# Mutations in an antibody Fv modelled against a Thermus HicB-like antitoxin

The target is the HicB-like antitoxin of toxin-antitoxin system domain-containing protein from Thermus, possibly a single domain of it.

Target sequence: MPRYTAVLYEDPESPGQWIAEFPALPQAHSFGRTPEEALAHAKEALELVLAFLKAEGKPFPPDVRVAEVGVDAA

Starting Fv, numbered sequentially along each chain: VH: QVQLVESGGGVVQPGRSLRLSCAASGFKLKYYEMHWVRQAPGKGLEWVAVIEGRSGIKSYIESVKGRFTISRDNSKNTLYLQMNSLRVEDTAVYYCALDQDYHLPSFENWGQGTLVTVSS VL: DVVMTQSPLSLAVTLGQPASISCRSTQSLVLTEDITLFNWFQQRPGQSPRRLIYKKGERSSGVPDRFSGSESGTDFTLKISRVEAEDVGLYYCMQSLKEPYTFGQGTKVEIK

The predicted pose of the binder on its target:
């Protein structure tokens, strides 16, 4: 069962619209009226993108790594 | 309601350029796959190009690679097809097409088309 | 490229009678158990194409139930149970599993 890191944020150009996307598979993005809805739609999109890769005989890409970097900015 | 309106067609000589526009309303094109499909006079349909909504990944049929560029301007909600080095065989009605279920390409919505004629 | 072959290329049908158009793909178009990336379009004279059937024989919104699609392996069939005057035009099949997406040659349906 592959797992992929999701990124969720409100679309700055469309207030009230949330985007969910996967850095390792950018075609597998979606949107919704809440972060939860956007993520649910994006999961469906991810499953389809992986199905296309499988049908084409292409490998699933590795997930990204996440890190936090603290800075002294002000 | 979803609406797609193409423009920019005309008569040009071989080797010249044209830019087609597809004005979209009723949805934000930035979220969806957009396609160009053409139909030569008296001939069938031919898929030309796609741009993916968020990622911006583009693909083309081989005969137009290096000559045509699909692009979009999200602030104007408009899709473009820049056609350079036009050939007589590029003569066709050009349609833009939309899939709101973008991971299942099925061309749910079509514009009315714009005619491009390439002749000497 | 995936080749889509339609037959017949021209069909003259008596009003109210059934019509059938075949399309064959050079390869499987199955994505999942429930999804086959195969589509039927109608193009009435002077109009842009309109999607009729997609996925596993699903009708697009507003398409009458006299239109139905079926598949067996790589063979696909569009049926019109009773042809009406408004059904005159060109019909295209299309695969959308592999780029480049490809259409059949088209079938012209006329009332005789």
């Amino acid at each position: 069962m592959p797992r992929y890191t999701a990124v969720l944020y409100e679309d700055p150009e469309s207030p009230g619209q949330w985007i969910a996307e996967f850095p390792a598979l950018p075609q597998a993005h979606s949107f919704g009226r809440t972060p939860e809805e956007a993520l649910a739609h994006a999961k469906e999109a991810l499953e389809l993108v992986l199905a296309f890769l499988k049908a084409e005989g292409k490998p699933f890409p590795p997930d990204v790594r996440v890190a936090e970097v603290g800075v002294d900015a002000a | 309601q979803v609406q797609l309106v193409e423009s920019g067609g005309g008569v040009v000589q071989p080797g010249r350029s044209l830019r087609l526009s597809c004005a979209a309303s009723g949805f934000k094109l930035k979220y969806y796959e957009m396609h160009w499909v053409r139909q030569a006079p008296g001939k069938g349909l031919e898929w030309v190009a796609v741009i993916e909504g968020r990622s911006g990944i583009k693909s083309y049929i081989e005969s137009v690679k290096g000559r045509f560029t699909i692009s979009r301007d999200n602030s104007k909600n408009t899709l473009y097809l820049q056609m350079n080095s036009l050939r007589v065989e590029d003569t066709a009605v050009y349609y833009c097409a939309l899939d709101q279920d973008y991971h299942l390409p099925s061309f749910e919505n079509w514009g009315q088309g714009t005619l491009v004629t390439v002749s000497s | 490229d995936v080749v889509m072959t339609q037959s017949p290329l021209s069909l003259a049908v008596t009003l109210g009678q059934p019509a059938s158009i075949s399309c064959r793909s050079t390869q499987s178009l199955v994505l999942t158990e429930d999804i086959t990336l195969f589509n039927w379009f109608q193009q009435r004279p002077g109009q842009s194409p309109r999607r009729l059937i997609y996925k596993k024989g699903e009708r697009s919104s507003g398409v009458p139930d006299r239109f139905s699609g079926s598949e067996s392996g790589t063979d696909f069939t569009l049926k019109i149970s009773r042809v009406e005057a408004e059904d005159v035009g060109l019909y295209y099949c299309m695969q959308s599993l592999k780029e480049p997406y490809t259409f059949g040659q088209g079938t012209k349906v006329e009332i005789k």

All structures and effects on binding described here are computed predictions, not measurements.

## Round 1: heavy R54→W and light L31→M

Heavy R54, in CDR-H2, forms a salt bridge with target E21, hydrogen-bonds to Y9 and H29, and rests against I19. Light L31, in CDR-L1, touches target A51 and F52. Predicted binding is essentially unchanged, and the starting design remains the incumbent. Tryptophan loses the salt bridge but adds packing against target Y9 and D11, possibly an even trade. Methionine keeps leucine's contacts.

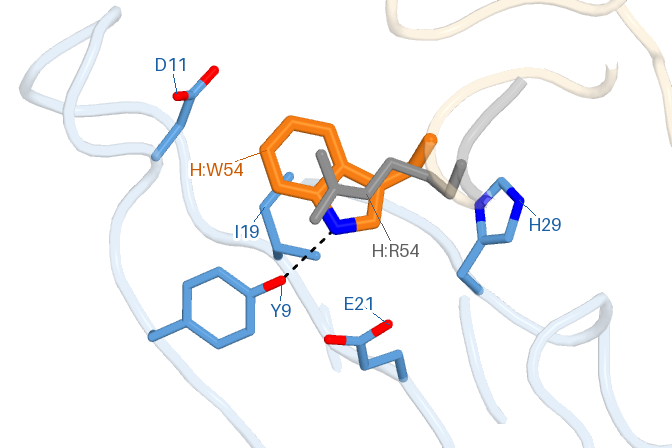
Heavy R54→W beside target Y9, D11, I19, E21 and H29, with the old side chain gray, the new one orange and target residues blue. The close-ups each come from a single predicted structure, whose polar contacts are dashed; the discussion ignores those that don't recur across predictions.

## Round 2: heavy S55→L and I57→T

In CDR-H2, heavy S55 touches target P26, and heavy I57 touches Q27. The modelled interface improves, and both mutations are kept. Leucine spans target P26 and Q27, while threonine makes no stable contact. Greater nonpolar coverage of this loop may help, although neither mutation is tested alone.

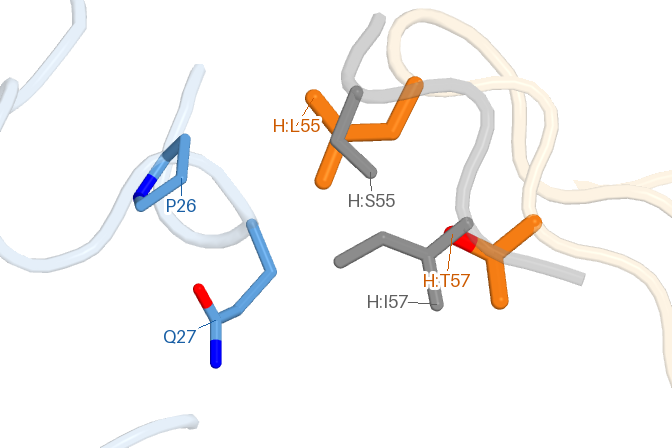
Heavy S55→L and I57→T with target P26 and Q27.

## Round 3: light L97→I

Light L97, in CDR-L3, lies against target F52. Predicted affinity stays about level, so leucine is retained. Isoleucine only grazes the ring, suggesting that leucine's contact contributes little.

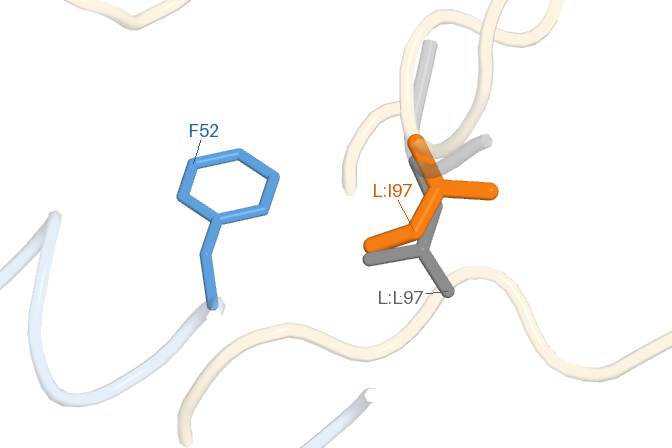
Light L97→I with target F52.

## Round 4: heavy Y102→Q and light L97→F

Heavy Y102, in CDR-H3, packs against target H29 and S30, hydrogen-bonding to the former's backbone and to S30. Light L97 still touches target F52. The double mutant is expected to be a stronger binder and becomes the incumbent. Glutamine retains only the backbone bond, while phenylalanine reaches target A55. Its longer reach along the helix may help, but the two effects cannot be separated.

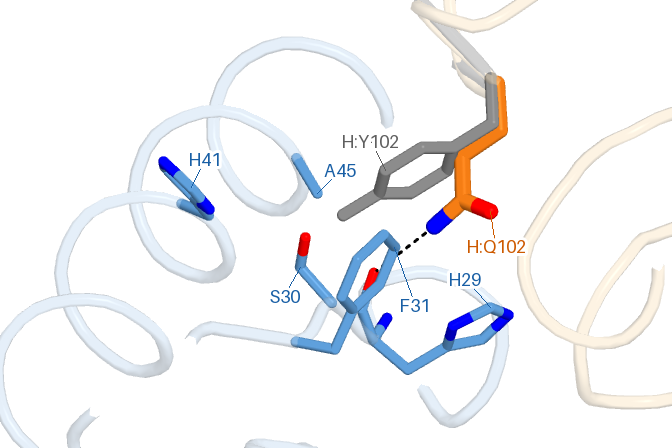
Heavy Y102→Q with target H29, S30, F31, H41 and A45.

## Round 5: heavy R54→Y

Heavy R54 still pairs with target E21 and contacts Y9, I19 and H29. Predicted affinity is higher, and tyrosine is carried forward. It packs against target Y9, D11 and I19 and hydrogen-bonds to D11. Backbone bonds form from heavy Y54 and L55 to target H29, and light F97 gains contact with target F52. A ring with a polar tip apparently suits this partly nonpolar, partly acidic patch better than a salt bridge does.

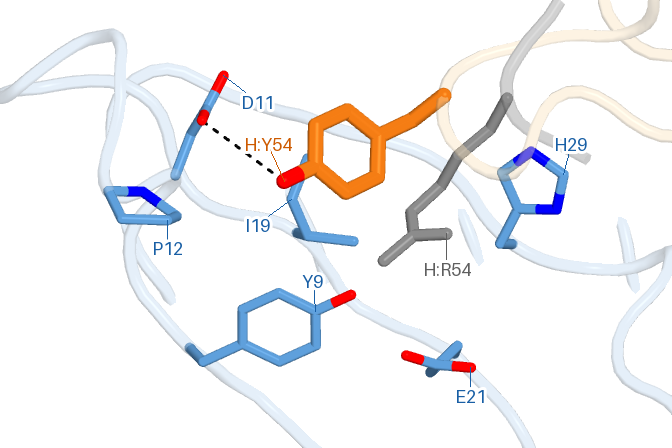
Heavy R54→Y with target Y9, D11, P12, I19, E21 and H29.

## Round 6: light L31→W

Light L31 sits against A51 and F52 on the target helix. The modelled interface deteriorates, and the mutation is discarded. Tryptophan exchanges target A51 for L48, light L37 loses target F52, and CDR-H3 contacts rearrange. The large ring probably disturbs its neighbours' fit.

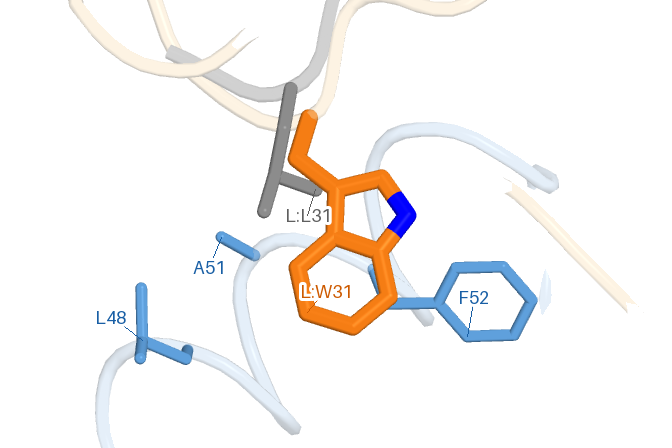
Light L31→W with target L48, A51 and F52.

## Round 7: heavy K30→R

Heavy K30, in CDR-H1, forms salt bridges with target D11 and E13. Predicted binding hardly moves, leaving lysine in place. Arginine preserves the bridges and adds packing against E13, so either positive side chain seems adequate.

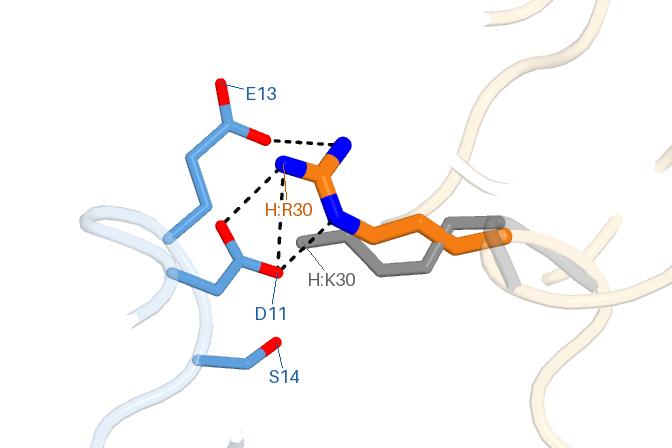
Heavy K30→R with target D11, E13 and S14.

## Round 8: heavy Y54→G and Q102→P

Heavy Y54 covers target Y9, D11 and I19, while heavy Q102 hydrogen-bonds to the target H29 backbone. Predicted affinity is much lower, and the incumbent stands. Glycine keeps only its backbone bond to target H29. Proline, which cannot donate a hydrogen bond, makes no lasting contact. Either loss could contribute.

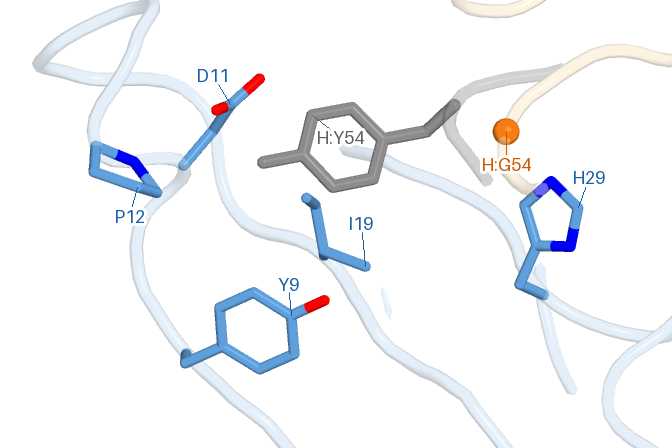
Heavy Y54→G with target Y9, D11, P12, I19 and H29.

## Round 9: heavy L104→G

Heavy L104, in CDR-H3, packs against target L48. This variant is expected to be a weaker binder and is dropped. Glycine leaves L48 without that partner, and heavy H103 loses target Q27 and A45. New hydrogen bonds from heavy Q102 apparently cannot offset the missing packing and, perhaps, a looser loop.

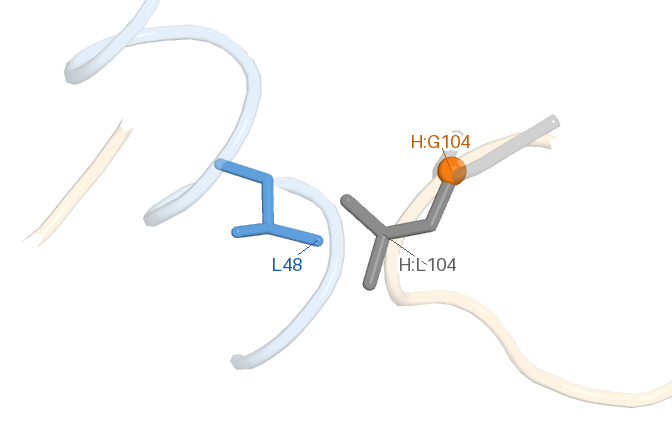
Heavy L104→G with target L48.

## Round 10: heavy Y54→D and light T32→V

Heavy Y54 supplies ring packing and a hydrogen bond to target D11, whereas light T32, in CDR-L1, only brushes target A51. The modelled interface deteriorates sharply, and neither mutation is kept. Aspartate gives up the ring's contacts and places a negative charge near target E21. Valine remains peripheral, making aspartate the likelier cause, though it is not tested alone.

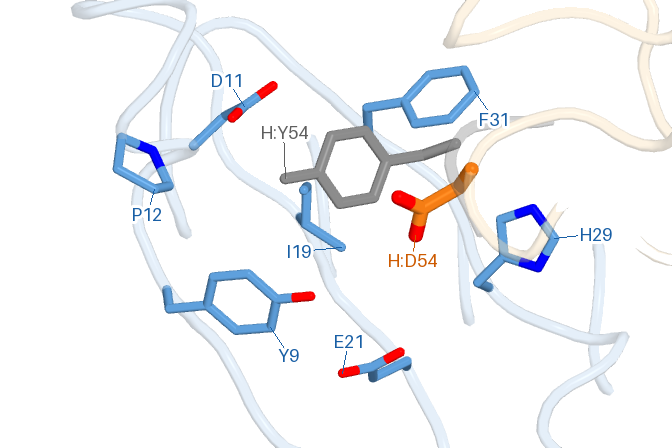
Heavy Y54→D with target Y9, D11, P12, I19, E21, H29 and F31.

## Round 11: heavy L104→V and light L31→F

Heavy L104 touches target L48, and light L31 touches target A51 and F52. Predicted binding is far weaker, so both leucines stay. The shorter valine scarcely reaches target L48, while phenylalanine shifts from A51 to L48, as tryptophan did. Both changes may impair the fit against the helix.

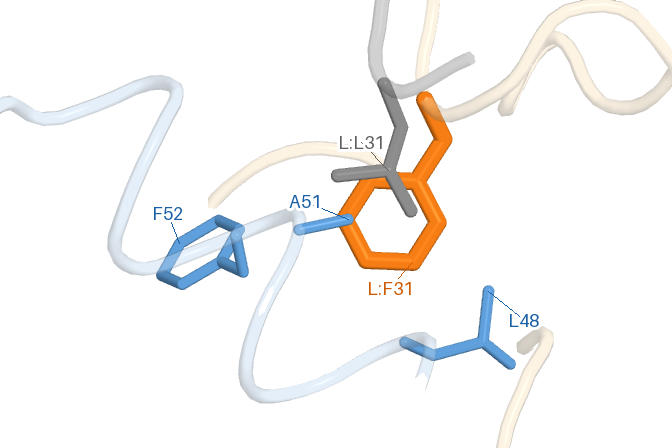
Light L31→F with target L48, A51 and F52.

## Round 12: light L37→Y

Light L37, in CDR-L1, also rests on target F52. Predicted affinity is similar, and the incumbent is unchanged. Tyrosine keeps that contact. Heavy L104 and light F97 lose some helix packing while heavy Q102 gains a bond to target S30, changes that may cancel.

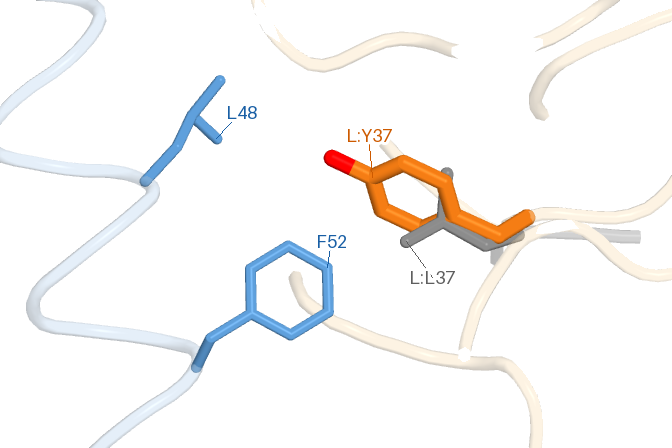
Light L37→Y with target L48 and F52.

## Round 13: heavy G53→D and light L31→V

Heavy G53, in CDR-H2, makes only glancing contact with target H29, and light L31 lies against target A51 and F52. The pair is expected to be a much weaker binder and is set aside. Valine keeps leucine's partners. Aspartate hydrogen-bonds to target H29, but heavy Y54 loses its backbone bond there and its packing on D11, and heavy Y31 loses target I19. Replacing glycine may distort the loop, though valine could share responsibility.

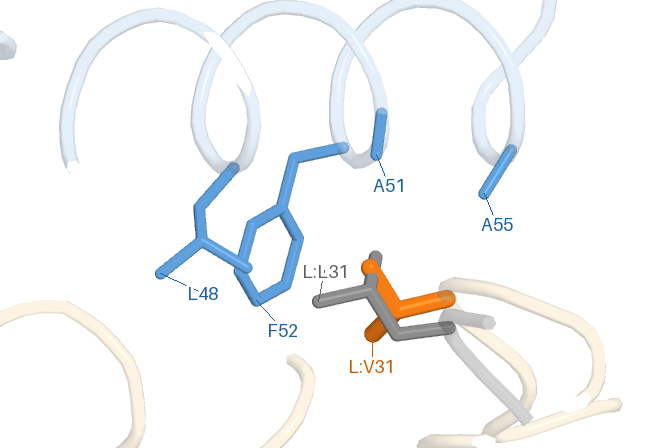
Light L31→V with target L48, A51, F52 and A55.

## Round 14: heavy L104→I

Heavy L104 contacts target L48. The modelled interface is about as good as before, and leucine remains. Isoleucine maintains the contact, suggesting that a nonpolar side chain of this size suffices.

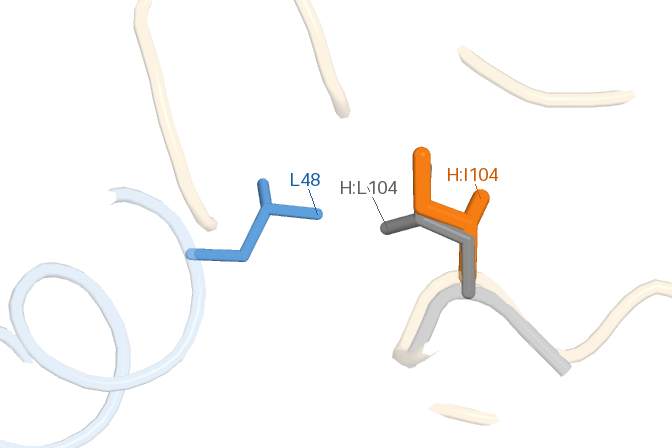
Heavy L104→I with target L48.

## Round 15: heavy E52→P and Y54→K

Heavy E52, in CDR-H2, skims target H29, while heavy Y54 engages target Y9, D11, I19 and H29. Predicted affinity is markedly lower, and both mutations are rejected. Lysine retains target I19 and the backbone bond to H29 but forms no salt bridge. Proline makes no persistent contact. Losing the ring is a plausible cause, as is a loop constrained by proline.

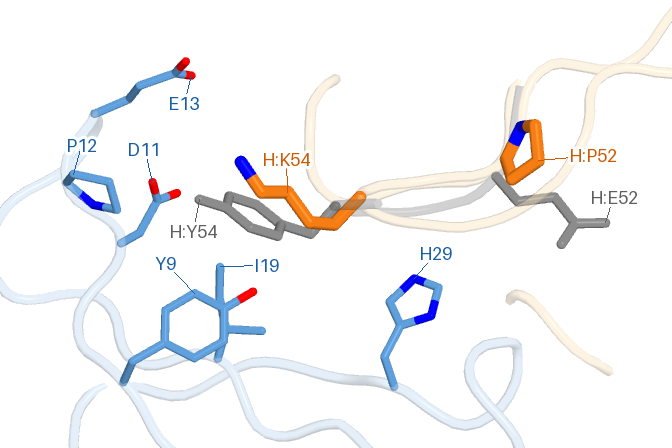
Heavy Y54→K and E52→P with target Y9, D11, P12, E13, I19 and H29.

## Round 16: light L31→M and F97→I

Light L31 touches target A51 and F52, and light F97 covers target F52 and A55. Predicted binding weakens greatly, so the incumbent holds. Methionine moves to target L48, isoleucine hardly reaches F52, and light L37 loses F52 too. Each residue was tolerated in an earlier background, but together they largely uncover F52, which probably explains the decline.

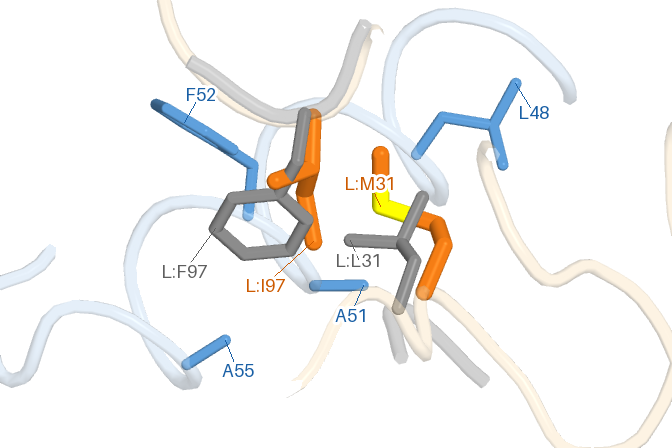
Light L31→M and F97→I with target L48, A51, F52 and A55.

## Round 17: heavy H103→I

Heavy H103, in CDR-H3, hydrogen-bonds to the target Q27 backbone and packs against Q27, A45 and V49. The modelled interface improves, and isoleucine is adopted. It gives up Q27 but contacts target A45, L48, V49 and F52, while heavy Q102 gains a bond to target S30. This nonpolar helix face appears to favor hydrophobic packing over histidine's polar bond.

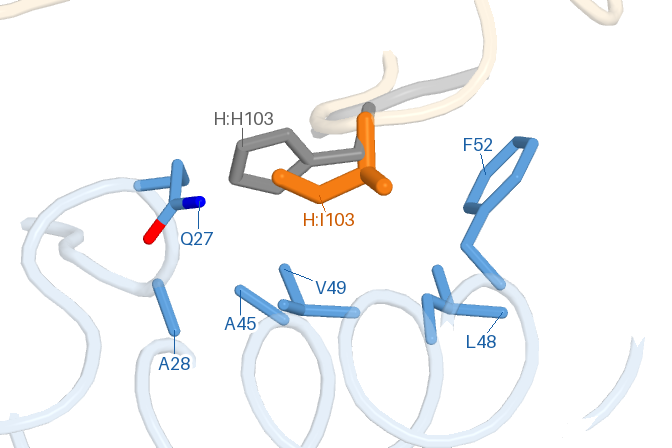
Heavy H103→I with target Q27, A28, A45, L48, V49 and F52.

## The final design

The best design combines heavy R54→Y, S55→L, I57→T, Y102→Q and H103→I with light L97→F. Its interface is confidently modelled, and it is expected to be a much stronger binder than the starting Fv.

Final sequence: VH: QVQLVESGGGVVQPGRSLRLSCAASGFKLKYYEMHWVRQAPGKGLEWVAVIEGYLGTKSYIESVKGRFTISRDNSKNTLYLQMNSLRVEDTAVYYCALDQDQILPSFENWGQGTLVTVSS VL: DVVMTQSPLSLAVTLGQPASISCRSTQSLVLTEDITLFNWFQQRPGQSPRRLIYKKGERSSGVPDRFSGSESGTDFTLKISRVEAEDVGLYYCMQSFKEPYTFGQGTKVEIK

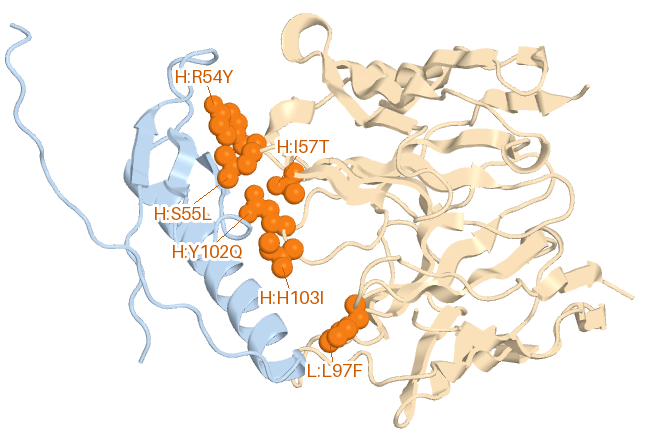
The final complex, with the target pale blue, the binder pale orange and side chains that differ from the start shown as orange spheres.

## What the target wants from a binder

The predictions favor nonpolar coverage of the target helix from A45 to A55, especially L48 and F52. Isoleucine suits heavy 103, and leucine or isoleucine suits heavy 104. Around target F52, the favored set is leucine at light 31, leucine or tyrosine at light 37, and phenylalanine at light 97.

On the target's strands and loops, they favor tyrosine at heavy 54 against Y9, D11 and I19, and lysine or arginine at heavy 30 beside D11 and E13. Heavy Y31 and Y32, never varied, cover target F31. Heavy L55 against target P26 and heavy Q102 bonding to target S30 complete the interface, though each arrived with another mutation.

The predictions disfavor tryptophan at light 31, glycine at heavy 104 and changes that uncover target F52. Judging only from paired mutations, they also caution against glycine, aspartate or lysine at heavy 54, aspartate at heavy 53, proline at heavy 52 or 102, valine at heavy 104, and phenylalanine or valine at light 31.